Designing a minibinder against bacterial adenosylhomocysteine nucleosidase

The target was a bacterial adenosylhomocysteine nucleosidase: MTKRRETIMNIGIVTAMEAEREQVDSLLSEKEALSEGPFRFTKGMIGYNRVILMQCGIGKVNAAVGTVELIRRFQPDCLISTGVAGGIDTRLNVMDVVASRQVVYHDVWCGEGNEYGQVQNFPARFEGNETLMDCALKLKTDMKIYDGLICSGDQFITAGERLKQIKRRFPEGLAVDMESGAIAQVCYLYAVPFISFRTVSDTPEAENSWQQYTDFWKTIADRSFSVTRAFLNALPQTLSLNSI

The starting binder was a 76-residue miniprotein: GRLERLRGEMHRLIMRLVDLYMEHSKLRVARDAGGGDPAELQRQVEAVSRRIAETKREMEIVDKMIKEEERRQAAQ

This is the structural model for those sequences.
């Protein structure tokens, strides 16, 4: 038995929507709700790990402010953005998972001398932590897990011209969301290991993307998110072995 | 414009339907686990089922209005 195996990991988990928060909340034991301030935090356990679960609300500002508060109050060892994302790559099916090898904003332009999506004086893309990515990609699961690019911005993107424009700008883009970019940027500023681990709720081929999205949630309401549980349970072993 | 307003209404209905699916599941789990008055929980399940059906009907109406407006704009 190594000393690293006995270190309790403090994991920050950020979700945007109540339905997303509830999916993670259902996995936790020994829960304690913290009710002060504008963000709802829940402390709990999954496996050996302490978890601080937060619902930040939708979009960049909510995600950024909430993530800063989480980091400063609880000093997590890593931070996971989890929830759903819209697929923008034709390889993806509903229920597939995207792990954020990289995150880019699809709605940022800081002028000449910057790449599209780049915040001036920041990396053009934010990287997922190598150890967290390895853990995600090694999961034994029935779900397909893709590593790749999440395109993040303050727009609810569905099938149509806007989605096509994002895909043309970022041909390797797999999925879109509204929070991963802001969360990644804050984690970059605070040097907190980060990953976004998102389940695909809808795809670009859908004849009716809103129906595909609501059908996804109908399905998920009755099922445990087994891939997310597996990922969260796998973290302590991988981080303890590879965190340096 | 009109299409944007209709899409906004659809977004609101979508979020409502998601909440109702989550509530429906929580009530069914509580009923099946024996954590309360089973008859009252069953009445609550049925009430949420009716709200789901109503919301889906509203979404069908708004979806038709969106499709009509999309066809009108495409015919320019």
């Amino acid at each position: 038995m190594t000393k690293r195996r006995e270190t309790i990991m403090n994991i920050g988990i950020v979700t945007a929507m109540e339905a997303e928060r509830e999916q993670v909340d259902s996995l936790l034991s020994e829960k304690e709700a913290l009710s002060e301030g504008p963000f709802r935090f829940t402390k709990g356990m999954i496996g050996y790990n302490r978890v601080i679960l937060m619902q930040c609300g939708i979009g960049k500002v909510n995600a950024a402010v909430g993530t800063v508060e989480l980091i400063r109050r609880f000093q997590p060892d890593c931070l996971i953005s989890t929830g759903v994302a819209g697929g923008i790559d034709t390889r993806l099916n509903v229920m597939d998972v995207v792990a954020s090898r990289q995150v880019v904003y699809h709605d940022v332009w800081c002028g000449e001398g910057n790449e599209y999506g780049q915040v001036q004086n920041f990396p053009a893309r934010f990287e997922g932590n190598e150890t967290l990515m390895d853990c995600a990609l090694k999961l034994k699961t029935d779900m397909k897990i893709y590593d790749g690019l999440i395109c993040s911005g303050d727009q609810f993107i569905t099938a149509g011209e806007r989605l096509k424009q994002i895909k043309r700008r970022f041909p390797e883009g797999l999925a879109v969301d509204m929070e991963s970019g802001a969360i990644a940027q804050v984690c970059y500023l605070y040097a907190v290991p980060f990953i976004s681990f998102r389940t695909v709720s809808d795809t670009p081929e859908a004849e009716n993307s809103w129906q595909q999205y609501t059908d996804f949630w109908k399905t998920i309401a009755d099922r445990s998110f087994s891939v997310t549980r597996a990922f969260l349970n796998a973290l302590p072993q991988t981080l303890s072995l590879n965190s340096i | 414009g009109r299409l944007e307003r209709l899409r906004g209404e659809m977004h609101r209905l979508i979020m409502r339907l998601v909440d109702l699916y989550m509530e429906h599941s929580k009530l069914r789990v509580a009923r099946d686990a024996g954590g309360g008055d089973p008859a009252e929980l069953q009445r609550q399940v049925e009430a949420v089922s009716r709200r789901i059906a109503e919301t889906k009907r509203e979404m069908e109406i708004v979806d038709k209005m969106i499709k009509e407006e999309e066809r009108r704009q495409a015919a320019q």

The site centred on a helical stretch of the target bearing W210, Y213, T214, W217, K218, A221 and D222, flanked by the loop residue F156 and the helical residues A19 and E22. Binder helix 1 lay along this surface, while helix 2 met target W210 through M59 and D63.

The structures and binding effects described here, however plausible, were computed and not measured. Each candidate was made from the best design so far, the incumbent, and its mutations were carried forward only if it replaced that design.

M15R and D63N gave a binder predicted to be on par with the starting design, which remained the incumbent. Binder residue 15 moved from target Y213 to I58, while N63 kept the aspartate's packing and hydrogen bond with target W210. That contact apparently did not need a negative charge.

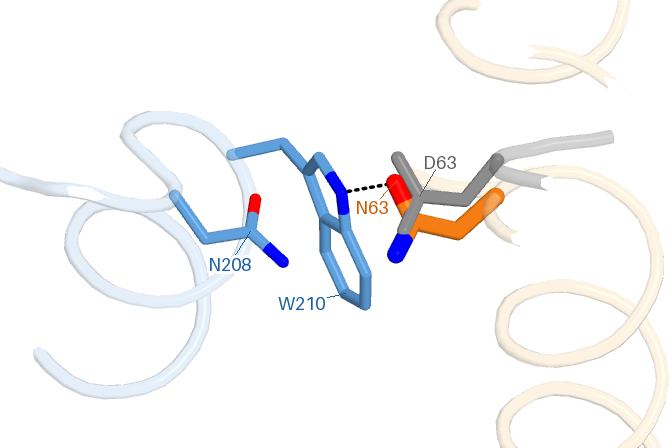
D63N beside target N208 and W210, with the old side chain gray, the new one orange and target residues blue. Each close-up shows one of several predicted models, with close polar atoms joined by dashes; the discussion ignores those that don't recur across predictions.

The candidate bearing I14M and V29R was predicted to engage the target more tightly, and became the incumbent. Binder M14 kept the isoleucine's contacts with target W210, Y213 and T214 and added F156, plausibly through its longer, flexible chain. Binder R29 only grazed target A221, where valine had made no steady contact, so M14 seemed the likelier contributor, though neither was tested alone.

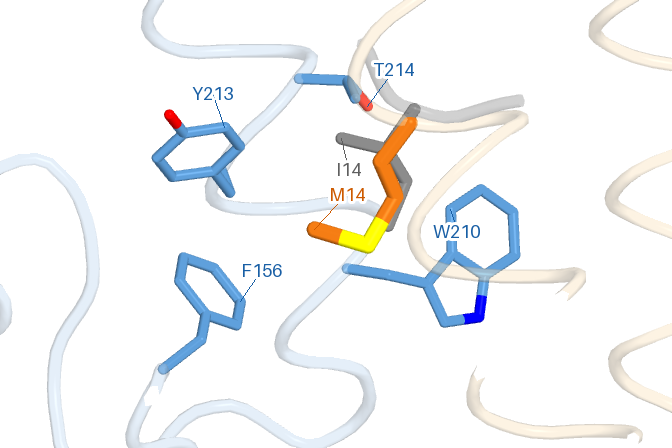
I14M among target F156, W210, Y213 and T214.

The thing to know about Y21E with M22K is that the pair greatly weakened the predicted interaction. Binder Y21 had rested against target T214 and K218, and M22 against target A19, E22 and A221. The candidate could not be placed reliably, suggesting that charges were poor substitutes for this packing, even with opposite charges nearby.

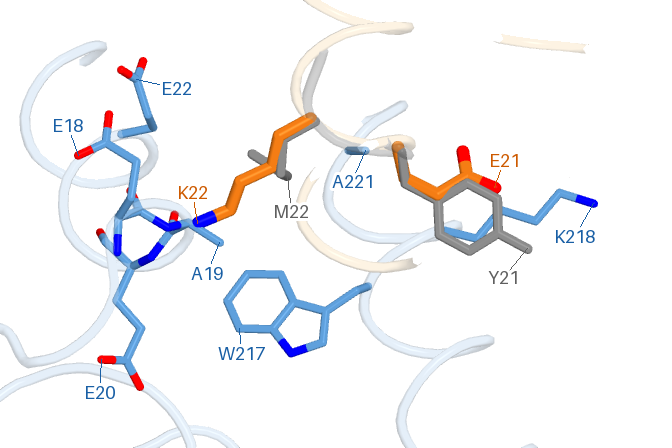
Y21E and M22K overlaid on the earlier pose, near target A19, E22, W217, K218 and A221.

M10Y and L17K made what was expected to be a far poorer binder than the incumbent. Binder M10 had leaned on target W210, and L17 on target T214, and no dependable pose emerged after the change. A rigid ring may have crowded the tryptophan, or the lysine may have been costly to bury.

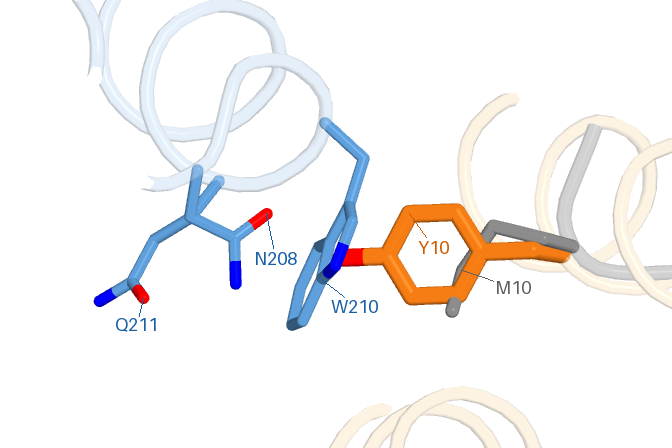
M10Y overlaid on the earlier pose, near target N208, W210 and Q211.

With Y21D and S25A, the binder was modelled as engaging the target far less tightly. Its position became uncertain. The mutations removed both the ring that lay against target T214 and K218 and the hydroxyl that hydrogen-bonded to the backbone of target A221, and either loss could have mattered.

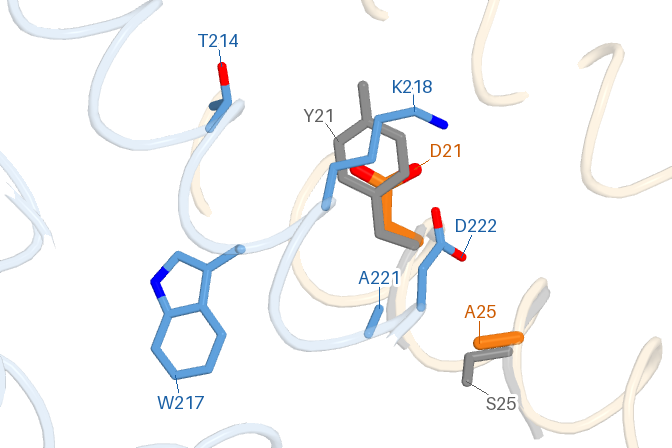
Y21D and S25A with target T214, W217, K218, A221 and D222.

Together, V18W and M22Y sharply weakened the computed interaction. Binder V18 had nestled against target Y213 and W217, with M22 a helical turn away against target A19, E22 and A221. No convincing arrangement was found, perhaps because bulky rings on this face held the helix away from the target.

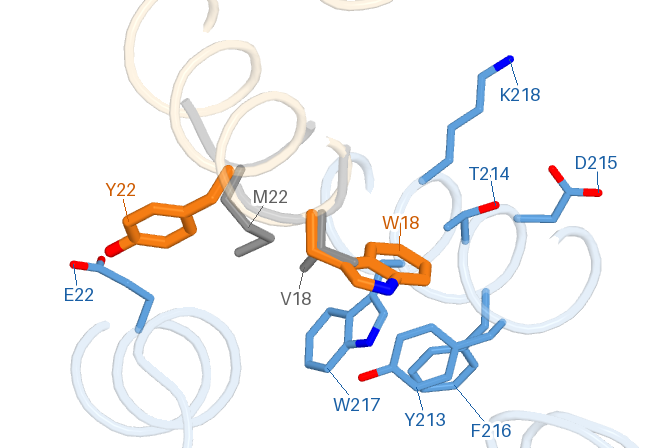
V18W and M22Y overlaid on the earlier pose, near target E22, Y213, W217 and K218.

M14S and M15N yielded a binder predicted to be much poorer than the incumbent. Binder M14 had reached target F156, W210, Y213 and T214, and M15 had also touched Y213. The candidate had no trustworthy pose, and its short polar side chains probably left this largely aromatic patch poorly covered.

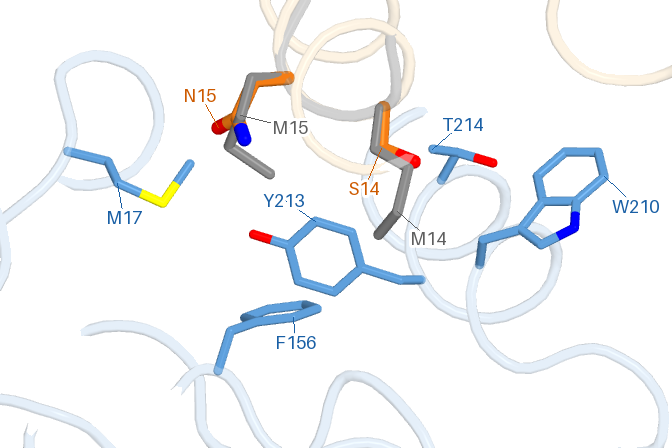
M14S and M15N overlaid on the earlier pose, near target M17, F156, W210 and Y213.

The candidate carrying R28E and D63E was expected to bind about as tightly as the incumbent, and was not kept. Binder E28 replaced a salt bridge to target D222 with a like-charge pairing. Binder E63 still lay against target W210 but hydrogen-bonded to N208 instead, and binder I66 took over from M59 on that tryptophan. The salt bridge seemed to contribute little, unless the other changes offset its loss.

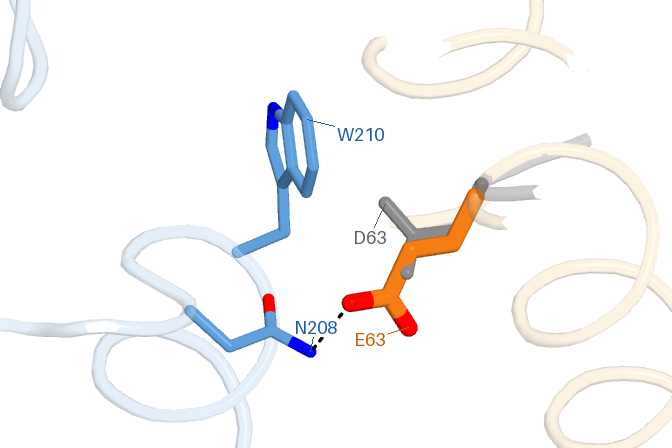
D63E beside target N208 and W210.

K26L with R28G left the predicted interaction about where it was, and the incumbent stayed. The salt bridges to target E22 and D222 both disappeared: binder L26 merely rested against E22, and G28 made no lasting contact. Binder M22 gained a contact with target W217. Exposed salt bridges often add little because water competes for the charges, which may have applied here.

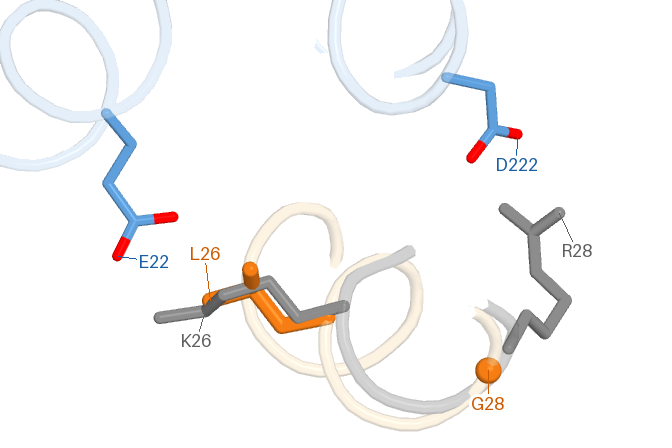
K26L and R28G with target E22 and D222.

V18Q and R28K produced a far poorer binder by prediction. No reliable pose remained to inspect. Since binder position 28 had already given up its bridge to target D222 without evident cost, suspicion fell on Q18, a longer, polar side chain where valine had met the rings of target Y213 and W217.

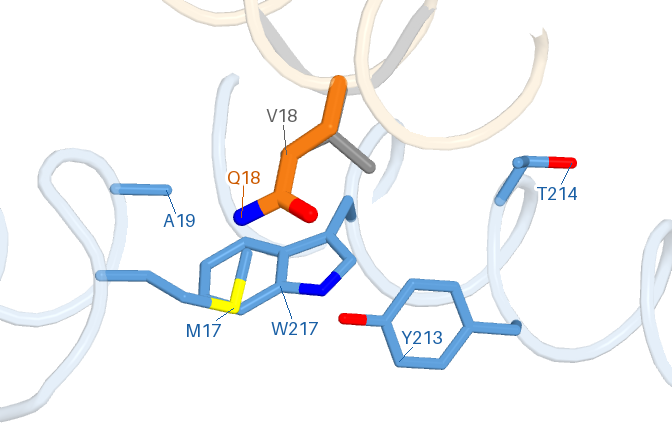
V18Q overlaid on the earlier pose, near target M17, A19, Y213 and W217.

The binder bearing M14Y and V18A was predicted to engage the target far more tightly, and became the incumbent. Binder Y14 fitted against target F156, T158, W210 and Y213, hydrogen-bonding to the backbone of W210 and, through its own backbone, to Y213. Binder A18 retained target W217 but not Y213, and binder M10 shifted from target W210 to F156. The smaller residue at 18 may have let the helix settle and seat the new ring, though the two effects were not separated.

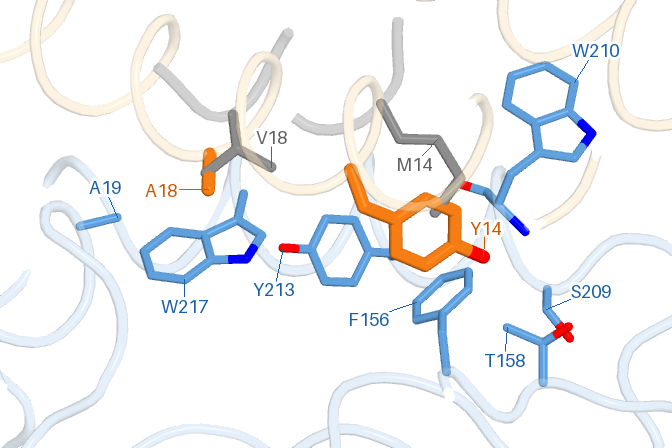
M14Y and V18A among target F156, T158, W210, Y213 and W217.

The point about Y14R with K26R is that the pair severely weakened the modelled interaction. The binder could no longer be placed with confidence. Arginine at 26 preserved the charge that had paired with target E22, so the likelier cause was at 14, where a flexible cation replaced a ring fitted among target F156, W210 and Y213.

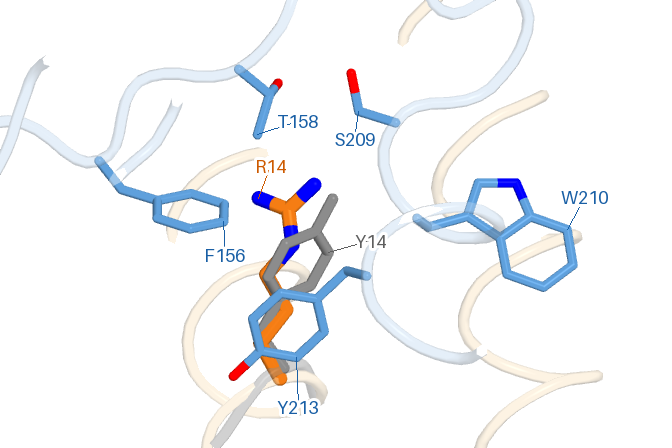
Y14R overlaid on the earlier pose, near target F156, T158, W210 and Y213.

M22Q and R29A gave what was computed to be a much poorer binder. Its pose was unresolved. In the incumbent, binder M22 had spanned target A19, E22, Q23, W217 and A221, whereas R29 only brushed A221. Glutamine is close to methionine in length, so its polarity was the more probable problem.

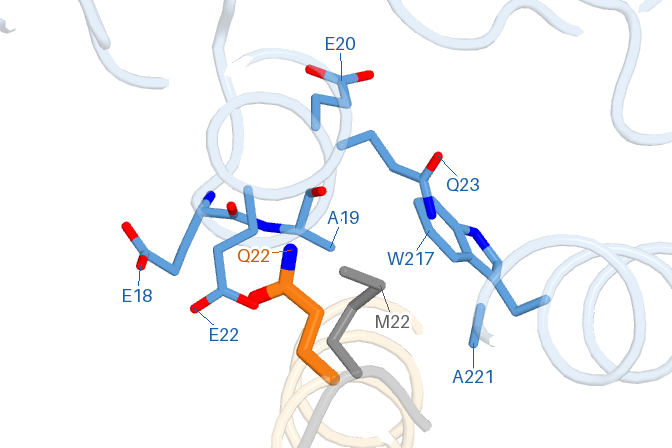
M22Q overlaid on the earlier pose, near target A19, E22, Q23, W217 and A221.

The candidate with E9I and L17A was expected to hold the target more tightly, and became the incumbent. Binder position 9 made no steady contact before or after, and A17 only skimmed target T214, where leucine had covered Y213 and T214. Binder Y21 gained target T214 and binder K56 gained target W210, while the backbone of Y14 lost its hydrogen bond to target Y213. The binder may have resettled, but the contacts did not clearly explain the gain.

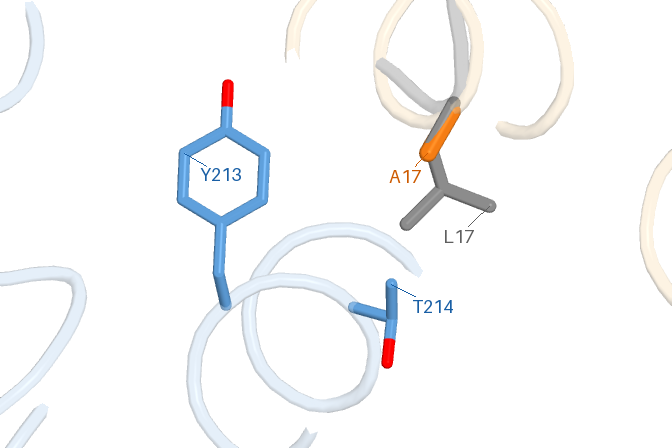
L17A beside target Y213 and T214.

E60G with K67I greatly weakened the predicted interaction. On binder helix 2, E60 had lain against target W210, and K67 had hydrogen-bonded to target N208 and the backbone of E207. No credible pose was obtained. An isoleucine side chain cannot form those bonds, and glycine tends to destabilize helices, so either mutation could have been responsible.

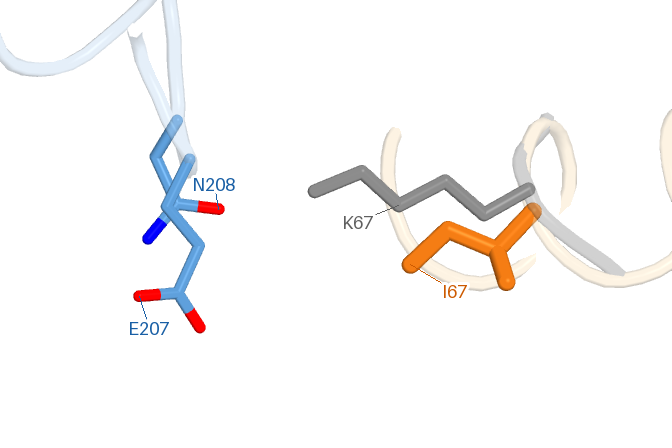
K67I overlaid on the earlier pose, near target E207 and N208.

M15S and E60A made a binder predicted to be far poorer than the incumbent. It adopted a different pose. Binder M15 had lain against target M17 and I58, but S15 only grazed target R223, and A60 lost the glutamate's contact with target W210. Trimming both side chains may have removed supports that fixed the binder's orientation.

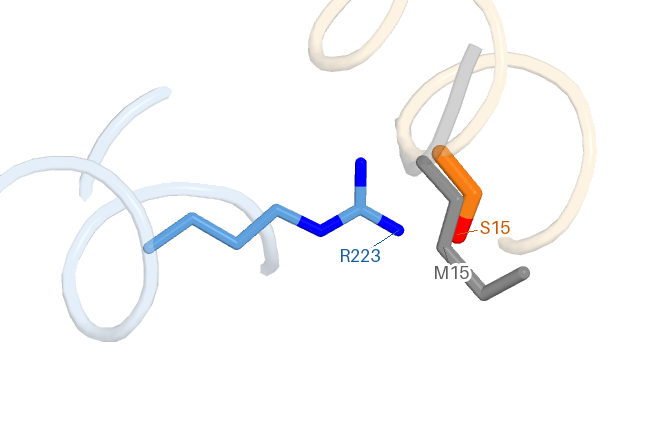
M15S near target R223, with the old binder laid onto the new pose.

The binder bearing A18M and Y21H was modelled as engaging the target far less tightly. Binder M18 added target M17 and A19 to the alanine's contacts with Y213 and W217, while H21 kept target W217 and K218 but lost T214. Binder M10, H11 and M15 lost target F156, M178 and I58, respectively. The larger residue at 18 may have gained local contacts by levering the neighbouring turns away.

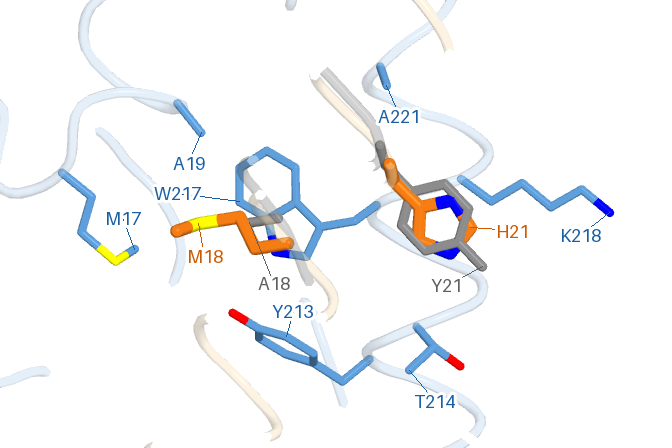
A18M and Y21H among target M17, A19, Y213, T214, W217 and K218.

The best design overall carried E9I, I14Y, L17A, V18A and V29R, and was predicted to bind far better than the start, with a confidently modelled interface: GRLERLRGIMHRLYMRAADLYMEHSKLRRARDAGGGDPAELQRQVEAVSRRIAETKREMEIVDKMIKEEERRQAAQ

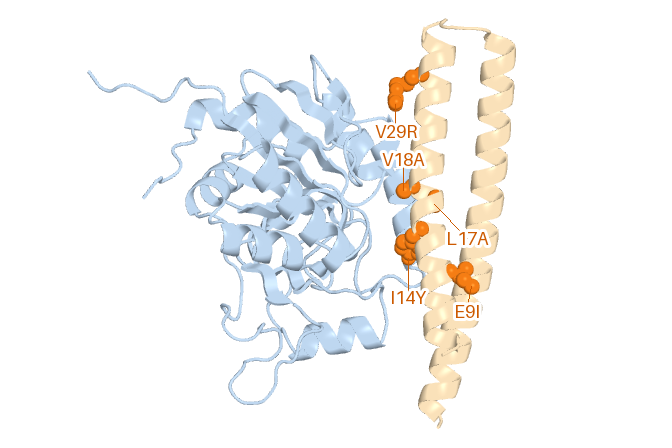
The whole final complex, with the target pale blue, the binder pale orange and side chains that differ from the start as orange spheres.

Because mutations came in pairs, the preferences of single positions remained inferences. The predictions favored a binder with a large, uncharged residue at 14, best of all a tyrosine that could lie among target F156, W210 and Y213 and bond to the backbone. They favored alanines at binder 17 and 18, followed by tyrosine at 21 and methionine at 22 to cover the target surface around W217, K218 and A221. Support appeared to come from a long side chain at binder 15, and from helix 2, with E60 against target W210 and K67 reaching the target loop at E207 and N208.

The salt bridges from binder 26 and 28 seemed dispensable, and position 63 accepted similar polar residues. The predictions argued against short polar residues at binder 14 and 15, positive charge at 14 or 17, anything larger than valine at 18, acids or histidine at 21, and charged, polar or bulky aromatic replacements at 22.